The target is a DUF2750 domain-containing protein from the Alteromonas/Salinimonas group, possibly a single domain of it: MFPETVTPSLSEAVLLQAAKLTPEERLELFLQYVGKANALWTLAGESGFIMLEPEDESSEDNIGALLPIWPHQDLIGLWSRAQETGASPTSIDLEDFINTWLPGLATNDVALVVCPVGEDQTGMVLSANELLQSLTEEAR

The starting design is a 64-residue minibinder: QYRYYSENGEGGRGWRLSRNPEFYLFLYRMIIEAKYERGEISKEEFEYLMRELRELYEYLKRNQ

Structure prediction before any mutation:
């Protein structure tokens, strides 16, 4: 069971449990946990933050890039691409994420992929505005 | 209306790790601008950092 209180590290059993959740369950987990921790995690290296770009040209969804995010740094190691980046876990204060990151990401058509981990390496993709709305609803 | 990311592009579009200098510039610009608007850096620091960012972008673009 994922911890109900903020913890500095996750046990292997907790990591495996989180990896077996559906993408929708991991989104809900993300929303609940970051509200308690007041922070979330992404990856950054010397050349900047790790982002994904589409392999094909324009899409009807108008998404130019994805920023991967996680509720806890220990989950990042479960993302299949994490090691190839050479980047390090980087925390973002939740207040900064809401007030600075999400508005800027929305303006630049960067969406979020939430907690891509596990056997299927899937995650829900939300626009920055959709995620902002979800974080605001969770806080109420 | 829900969208999903997948490593193999199954059920959706494919994604690759970005090497685009414009993403690097965009995120740092966004952070520098926010710090200036919140009063965390002075106007002189802001102008200096924006100059440094432009120079880094031009360096990265030349070495593509």
């Amino acid at each position: 069971m994922f911890p109900e209180t903020v913890t500095p590290s996750l046990s292997e059993a907790v990591l495996l449990q989180a990896a077996k959740l559906t993408p929708e369950e991991r989104l809900e987990l993300f929303l609940q946990y970051v509200g308690k921790a007041n922070a979330l995690w992404t990856l950054a290296g010397e050349s900047g933050f790790i982002m994904l770009e589409p392999e094909d040209e324009s899409s009807e969804d108008n998404i130019g890039a994805l920023l991967p995010i996680w509720p806890h740094q220990d989950l990042i190691g479960l993302w299949s691409r994490a090691q190839e980046t050479g980047a390090s876990p980087t925390s973002i204060d939740l207040e900064d994420f809401i007030n600075t990151w999400l508005p800027g990401l929305a303006t630049n058509d960067v969406a979020l992929v939430v907690c891509p981990v596990g056997e299927d390496q899937t995650g829900m993709v939300l626009s920055a505005n959709e995620l902002l709305q979800s974080l605001t609803e969770e806080a109420r | 209306q829900y969208r999903y990311y997948s490593e193999n592009g199954e059920g959706g579009r494919g994604w690759r790790l970005s090497r685009n200098p414009e993403f690097y510039l965009f995120l740092y610009r966004m952070i520098i601008e926010a710090k200036y608007e919140r009063g965390e850096i002075s106007k002189e620091e802001f102008e200096y950092l924006m100059r440094e960012l432009r120079e880094l972008y031009e360096y990265l673009k030349r070495n593509q």

The binder's first strand pairs with the target backbone at G123 and V125, and its second strand and flanking loops run along target M51 to E55. Its first helix covers a largely hydrophobic patch formed by target F49, M51, W101 and L105. However plausible, all structures and binding effects here are computed, not measured.

## Y2W, R16L and Y24N

Together, Y2W, R16L and Y24N give a large predicted loss. In the starting design, binder Y2 rests on target M124, binder R16 forms a salt bridge with target E53, and binder Y24 lies against target S47 and G48. The mutant cannot be placed reliably on the target, and no single swap can be blamed.

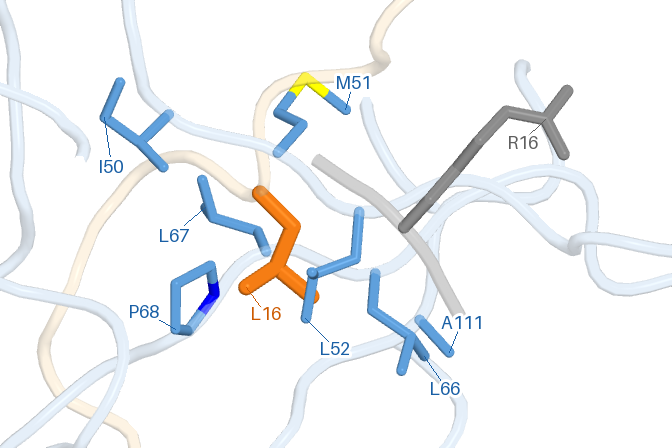
R16L, overlaid on the earlier pose near target M51, L52 and L66, with the old side chain gray, the new one orange and target residues blue. In every panel, a dashed line is a polar contact in that particular model; a bond that most other predictions lack is treated as absent in the text.

## R16A

R16A alone makes a poorer predicted binder than the start, again with an uncertain binding mode. Besides pairing with target E53, the arginine hydrogen-bonds to the backbone of target P54 and E55. Alanine's side chain can do neither, which suggests that this acidic edge favors a long, positive partner.

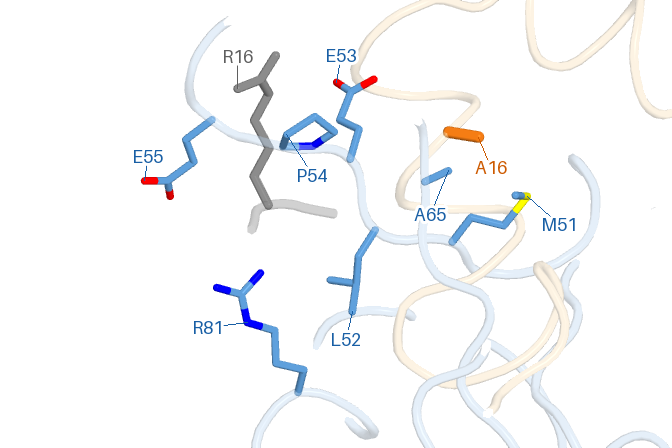
R16A, overlaid on the earlier pose near target E53, P54 and E55.

## R3H, L17E and L27E

The combined predicted effect of R3H, L17E and L27E is neutral. Binder H3 keeps the backbone hydrogen bond to target V125 but leaves target D61. Binder E17 trades target L52, R81, E84 and T85 for I50. Binder E27 gives up target M51, W101 and L105 and hydrogen-bonds to the backbone of target F49. New contacts may offset the lost packing, and the start remains the best design so far.

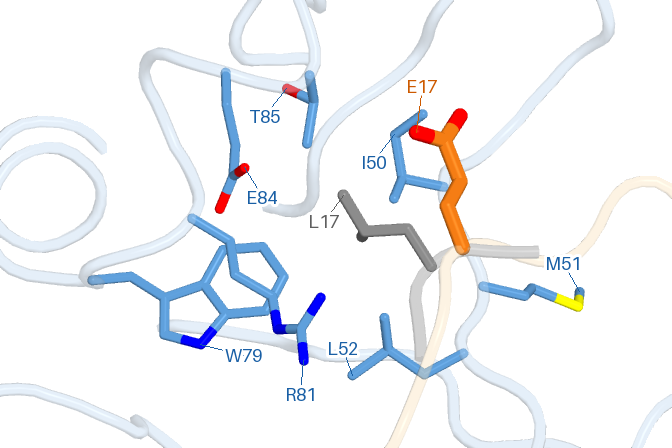
L17E with target I50, L52, R81, E84 and T85.

## F26I

F26I leaves predicted binding about the same and is not kept. The phenylalanine touches target M51, L105, N108 and V110, whereas isoleucine reaches only N108. Elsewhere, binder L60 meets target S47. The ring's wider contacts appear dispensable.

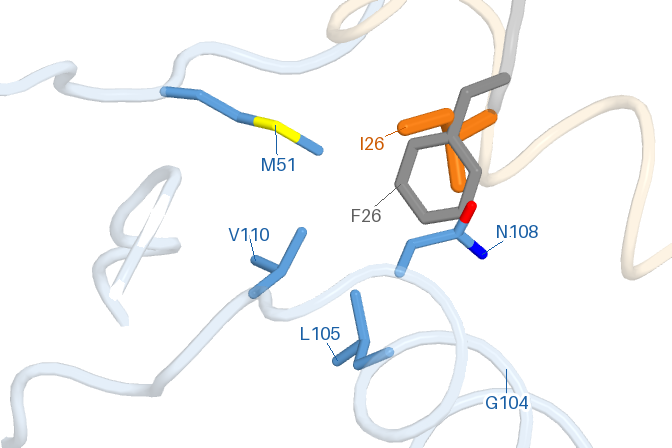
F26I with target M51, L105, N108 and V110.

## L17W

A predicted loss follows from L17W. On the binder's second strand, leucine fits among target L52, R81, E84 and T85, but the mutant has no dependable placement. The indole may be too bulky for that space.

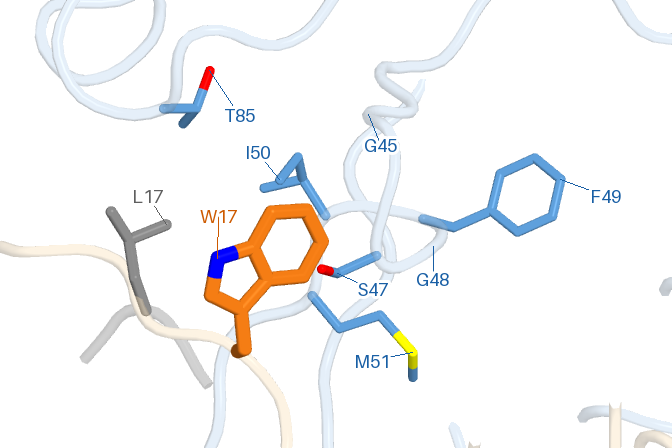
L17W, overlaid on the earlier pose near target F49, I50, M51 and T85.

## L17Y

For L17Y, the predicted effect is also negative. No reliable complex emerges to show what replaces leucine's packing. As with tryptophan, a rigid aromatic ring probably fits badly between the target's strand and the helix carrying its R81.

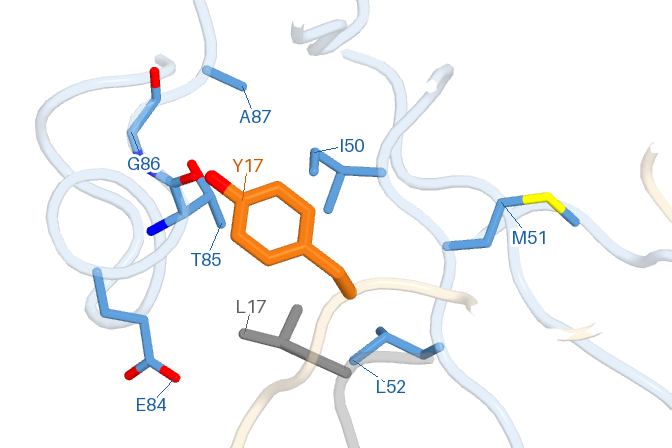
L17Y, overlaid on the earlier pose near target I50, L52, E84 and T85.

## Y24L

Y24L yields a predicted gain and becomes the best design so far. Tyrosine's packing against target S47 and G48 gives way to a backbone hydrogen bond with target F49. Binder L27 also reaches target L67 and binder L60 meets target S47, although binder Y5 loses its hydrogen bond to target W79. A smaller aliphatic side chain may let the helix settle more comfortably against this target loop.

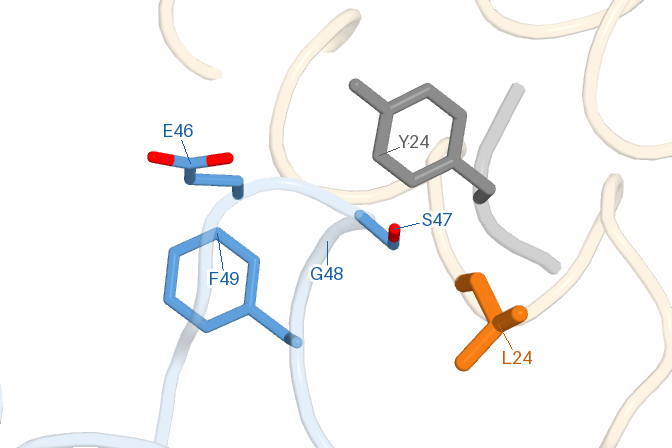
Y24L with target E46, S47, G48 and F49.

## F26L

Added to Y24L, F26L makes a far better predicted binder and is carried forward. Leucine keeps the ring's contact with target N108 and drops target L105. Meanwhile, binder F23 gains target G64 and V110, and binder L27 gains target M51, so the benefit may come from neighbors packing more closely. Isoleucine gives no such gain, perhaps because its branching near the backbone suits a helix less well, or because that mutant still has binder Y24.

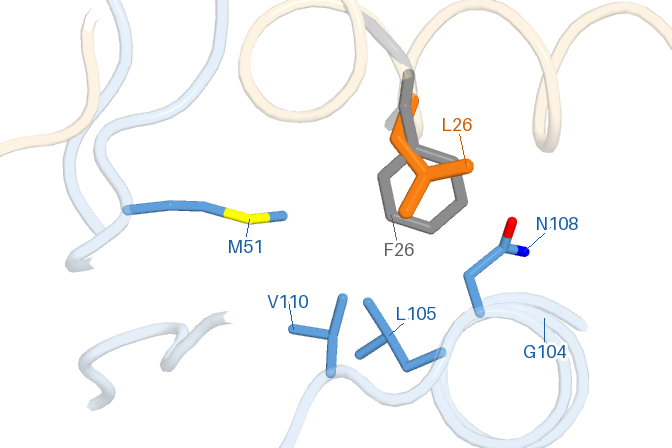
F26L with target M51, L105, N108 and V110.

## L17I

The predicted effect of L17I is negative, so leucine stays. Isoleucine retains target R81 and E84 but exchanges target T85 for I50. Binder S18 loses its packing on target M51, and binder F23 leaves target G64 and V110. Since the two side chains are the same size, shape is the likely cause.

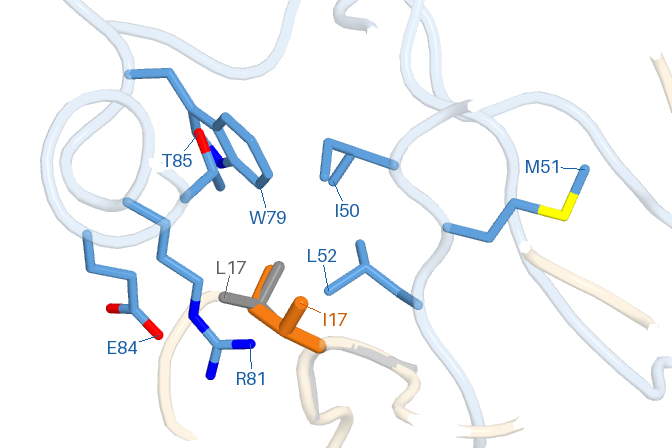
L17I with target I50, M51, R81, E84 and T85.

## L24I

L24I makes no clear difference to predicted binding and is not adopted. The backbone hydrogen bond to target F49 persists, though binder L17 loses touch with target R81. Either aliphatic shape seems acceptable beside this loop.

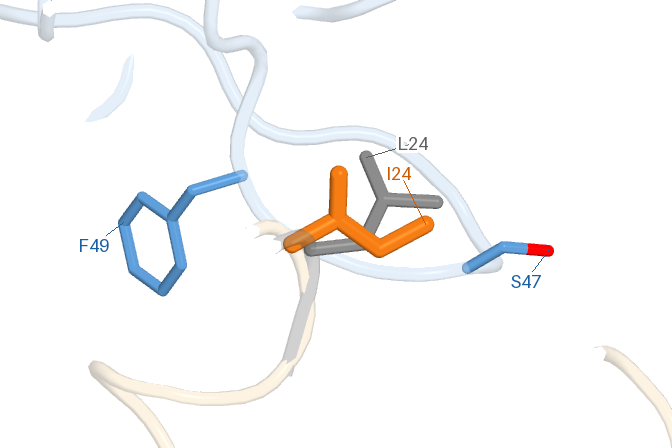
L24I with target S47 and F49.

## S18R

The S18R mutant is a far poorer predicted binder. The serine sits against target M51 and E53, with a backbone hydrogen bond to M51, while the mutant cannot be positioned with confidence. Although target E53 offers an opposite charge, there is probably too little room for arginine where the backbones meet.

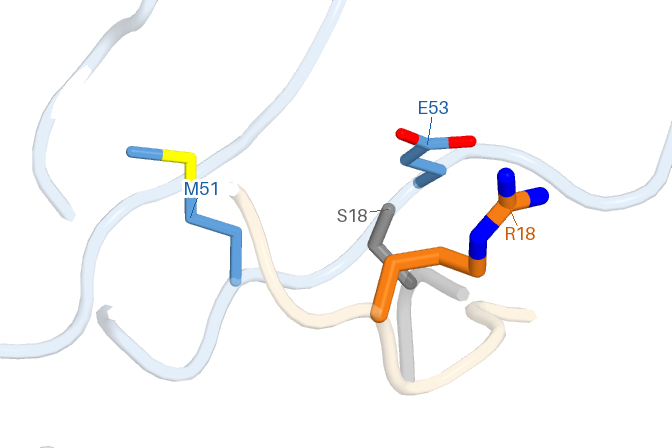
S18R with target M51 and E53.

## N20S, F23Y and L27P

N20S, F23Y and L27P together bring a predicted gain, and all three join the best design so far. Binder S20 hydrogen-bonds to target E53, which asparagine only grazes. Binder Y23 keeps the ring's contacts with target M51, G64, A65 and V110 and adds E53. Binder P27 holds target F49, M51 and W101 but releases L67 and L105, the latter now touched by binder M30. Proline usually strains a helix, yet seems tolerated here. The share of each swap is unknown.

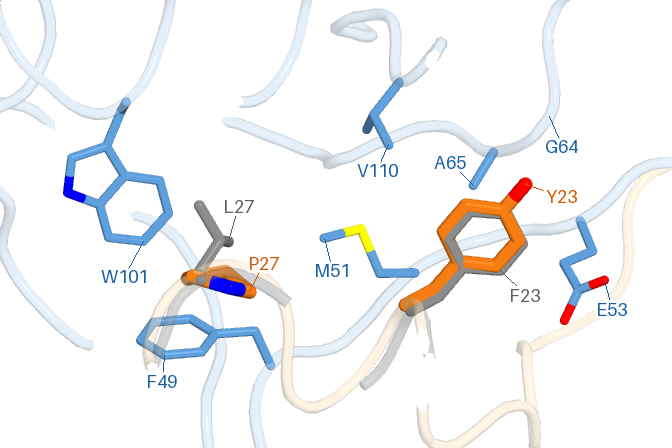
F23Y and L27P with target F49, M51, E53, W101 and V110.

## R19Y

With R19Y, predicted binding is essentially unchanged, and arginine is retained. Either side chain only brushes target E53, consistent with a loop position that contributes little to the interface.

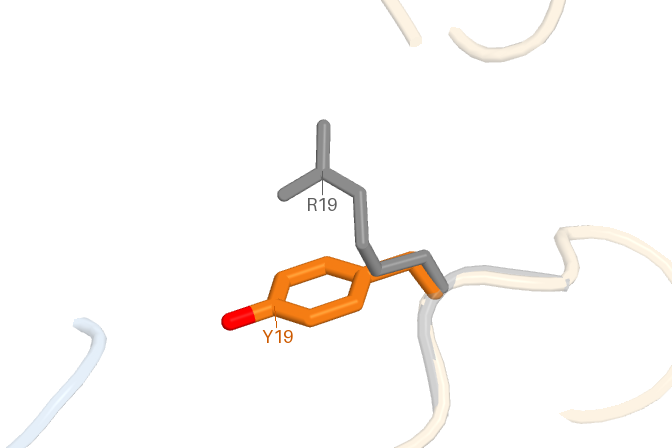
R19Y, with no target residue near enough to be drawn.

## E7D

E7D gives neither a predicted gain nor a loss and is left out. Aspartate preserves the salt bridge to target R81, the hydrogen bond to target S80 and the contact with target Q121. A hydrogen bond to target W79 disappears, and a backbone one to R81 forms. Charge seems to matter more than length here.

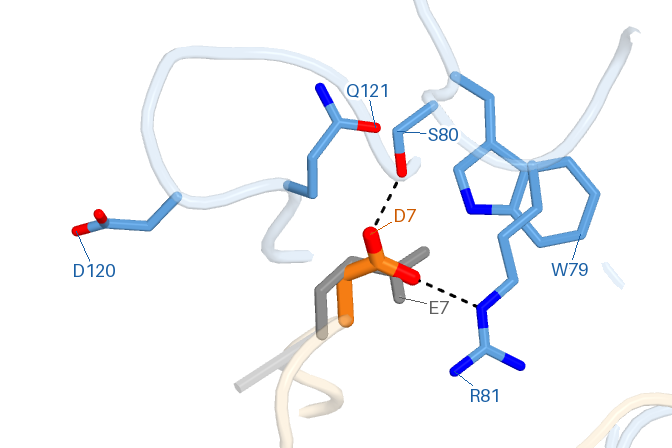
E7D with target W79, S80, R81 and Q121.

## P27Y

P27Y produces a large predicted loss. Tyrosine keeps target F49 and W101, leaves M51 and extends to A44, G48 and T90. Despite this wider reach, hydrogen bonds vanish between binder L24 and target F49 and between binder Y5 and target W79. The ring may wedge the helix out of its preferred position.

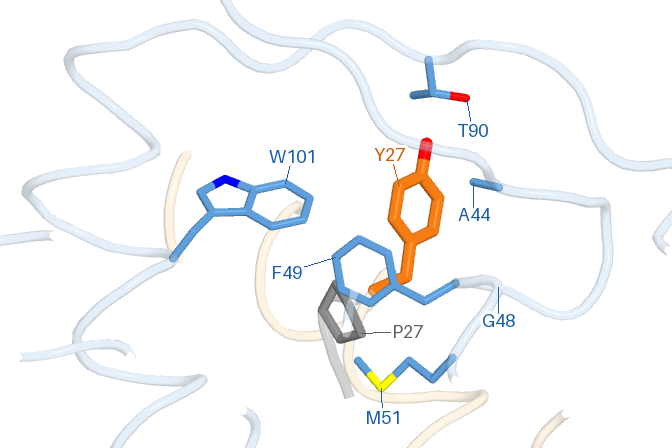
P27Y with target A44, G48, F49, M51, T90 and W101.

## L17I, L24Y and L26F

Combining L17I, L24Y and L26F gives a poorer predicted binder than the best design so far. Binder I17 only skims the site where leucine meets target R81, E84 and T85. Binder Y24 touches target S47 and keeps the backbone bond to target F49, so that bond does not require an aliphatic residue. Binder F26 adds target G104 and L105, while binder L60 leaves target S47. The outcome agrees with the single swaps at these positions but cannot be divided among them.

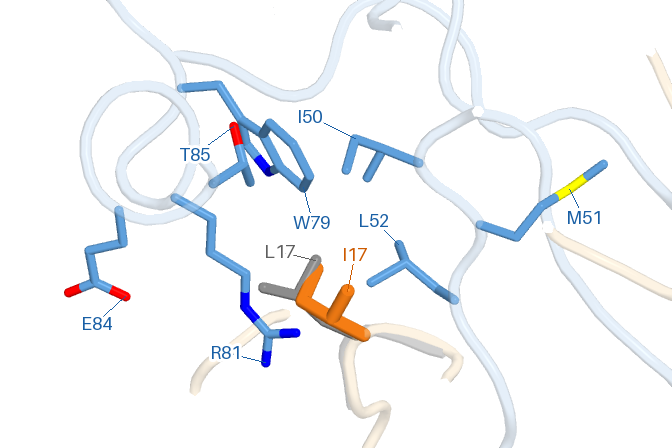
L17I with target I50, M51, L52, W79, R81 and T85.

## The final design and what the target favors

The best design overall carries N20S, F23Y, Y24L, F26L and L27P and is a far better predicted binder than the start: QYRYYSENGEGGRGWRLSRSPEYLLLPYRMIIEAKYERGEISKEEFEYLMRELRELYEYLKRNQ

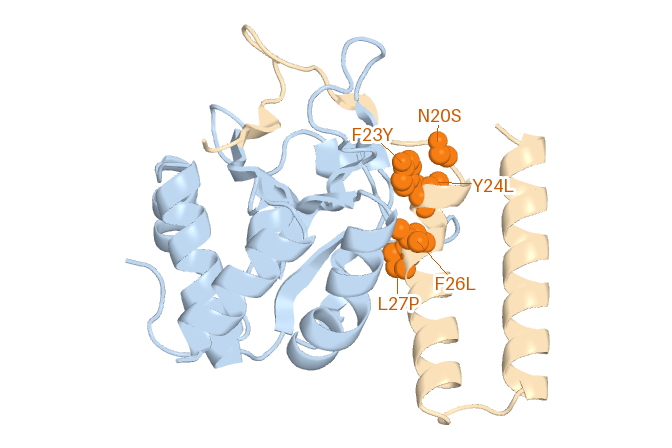
The final complex, with the target pale blue, the binder pale orange and side chains that differ from the start as orange spheres.

The predictions favor a binder that pairs with both target strand edges and seats a helix over target F49, M51 and W101. Binder Y4, Y5 and W15 supply aromatic packing in the model, though no mutant tests them. Around the strands, the favored binder residues are an acid at 7 facing target R81, arginine at 16 beside target E53 and E55, leucine at 17 and a small serine at 18.

On the binder helix, the predictions prefer leucine or isoleucine at 24 and leucine at 26. Compact P27 is favored as a set with S20 and Y23, both of which engage target E53. They argue against aromatic rings at binder positions 17, 24, 26 and 27, isoleucine at 17, arginine at 18 and trimming R16 to alanine. On this surface, a side chain that lets its neighbors fit often appears more useful than one that reaches more of the target itself.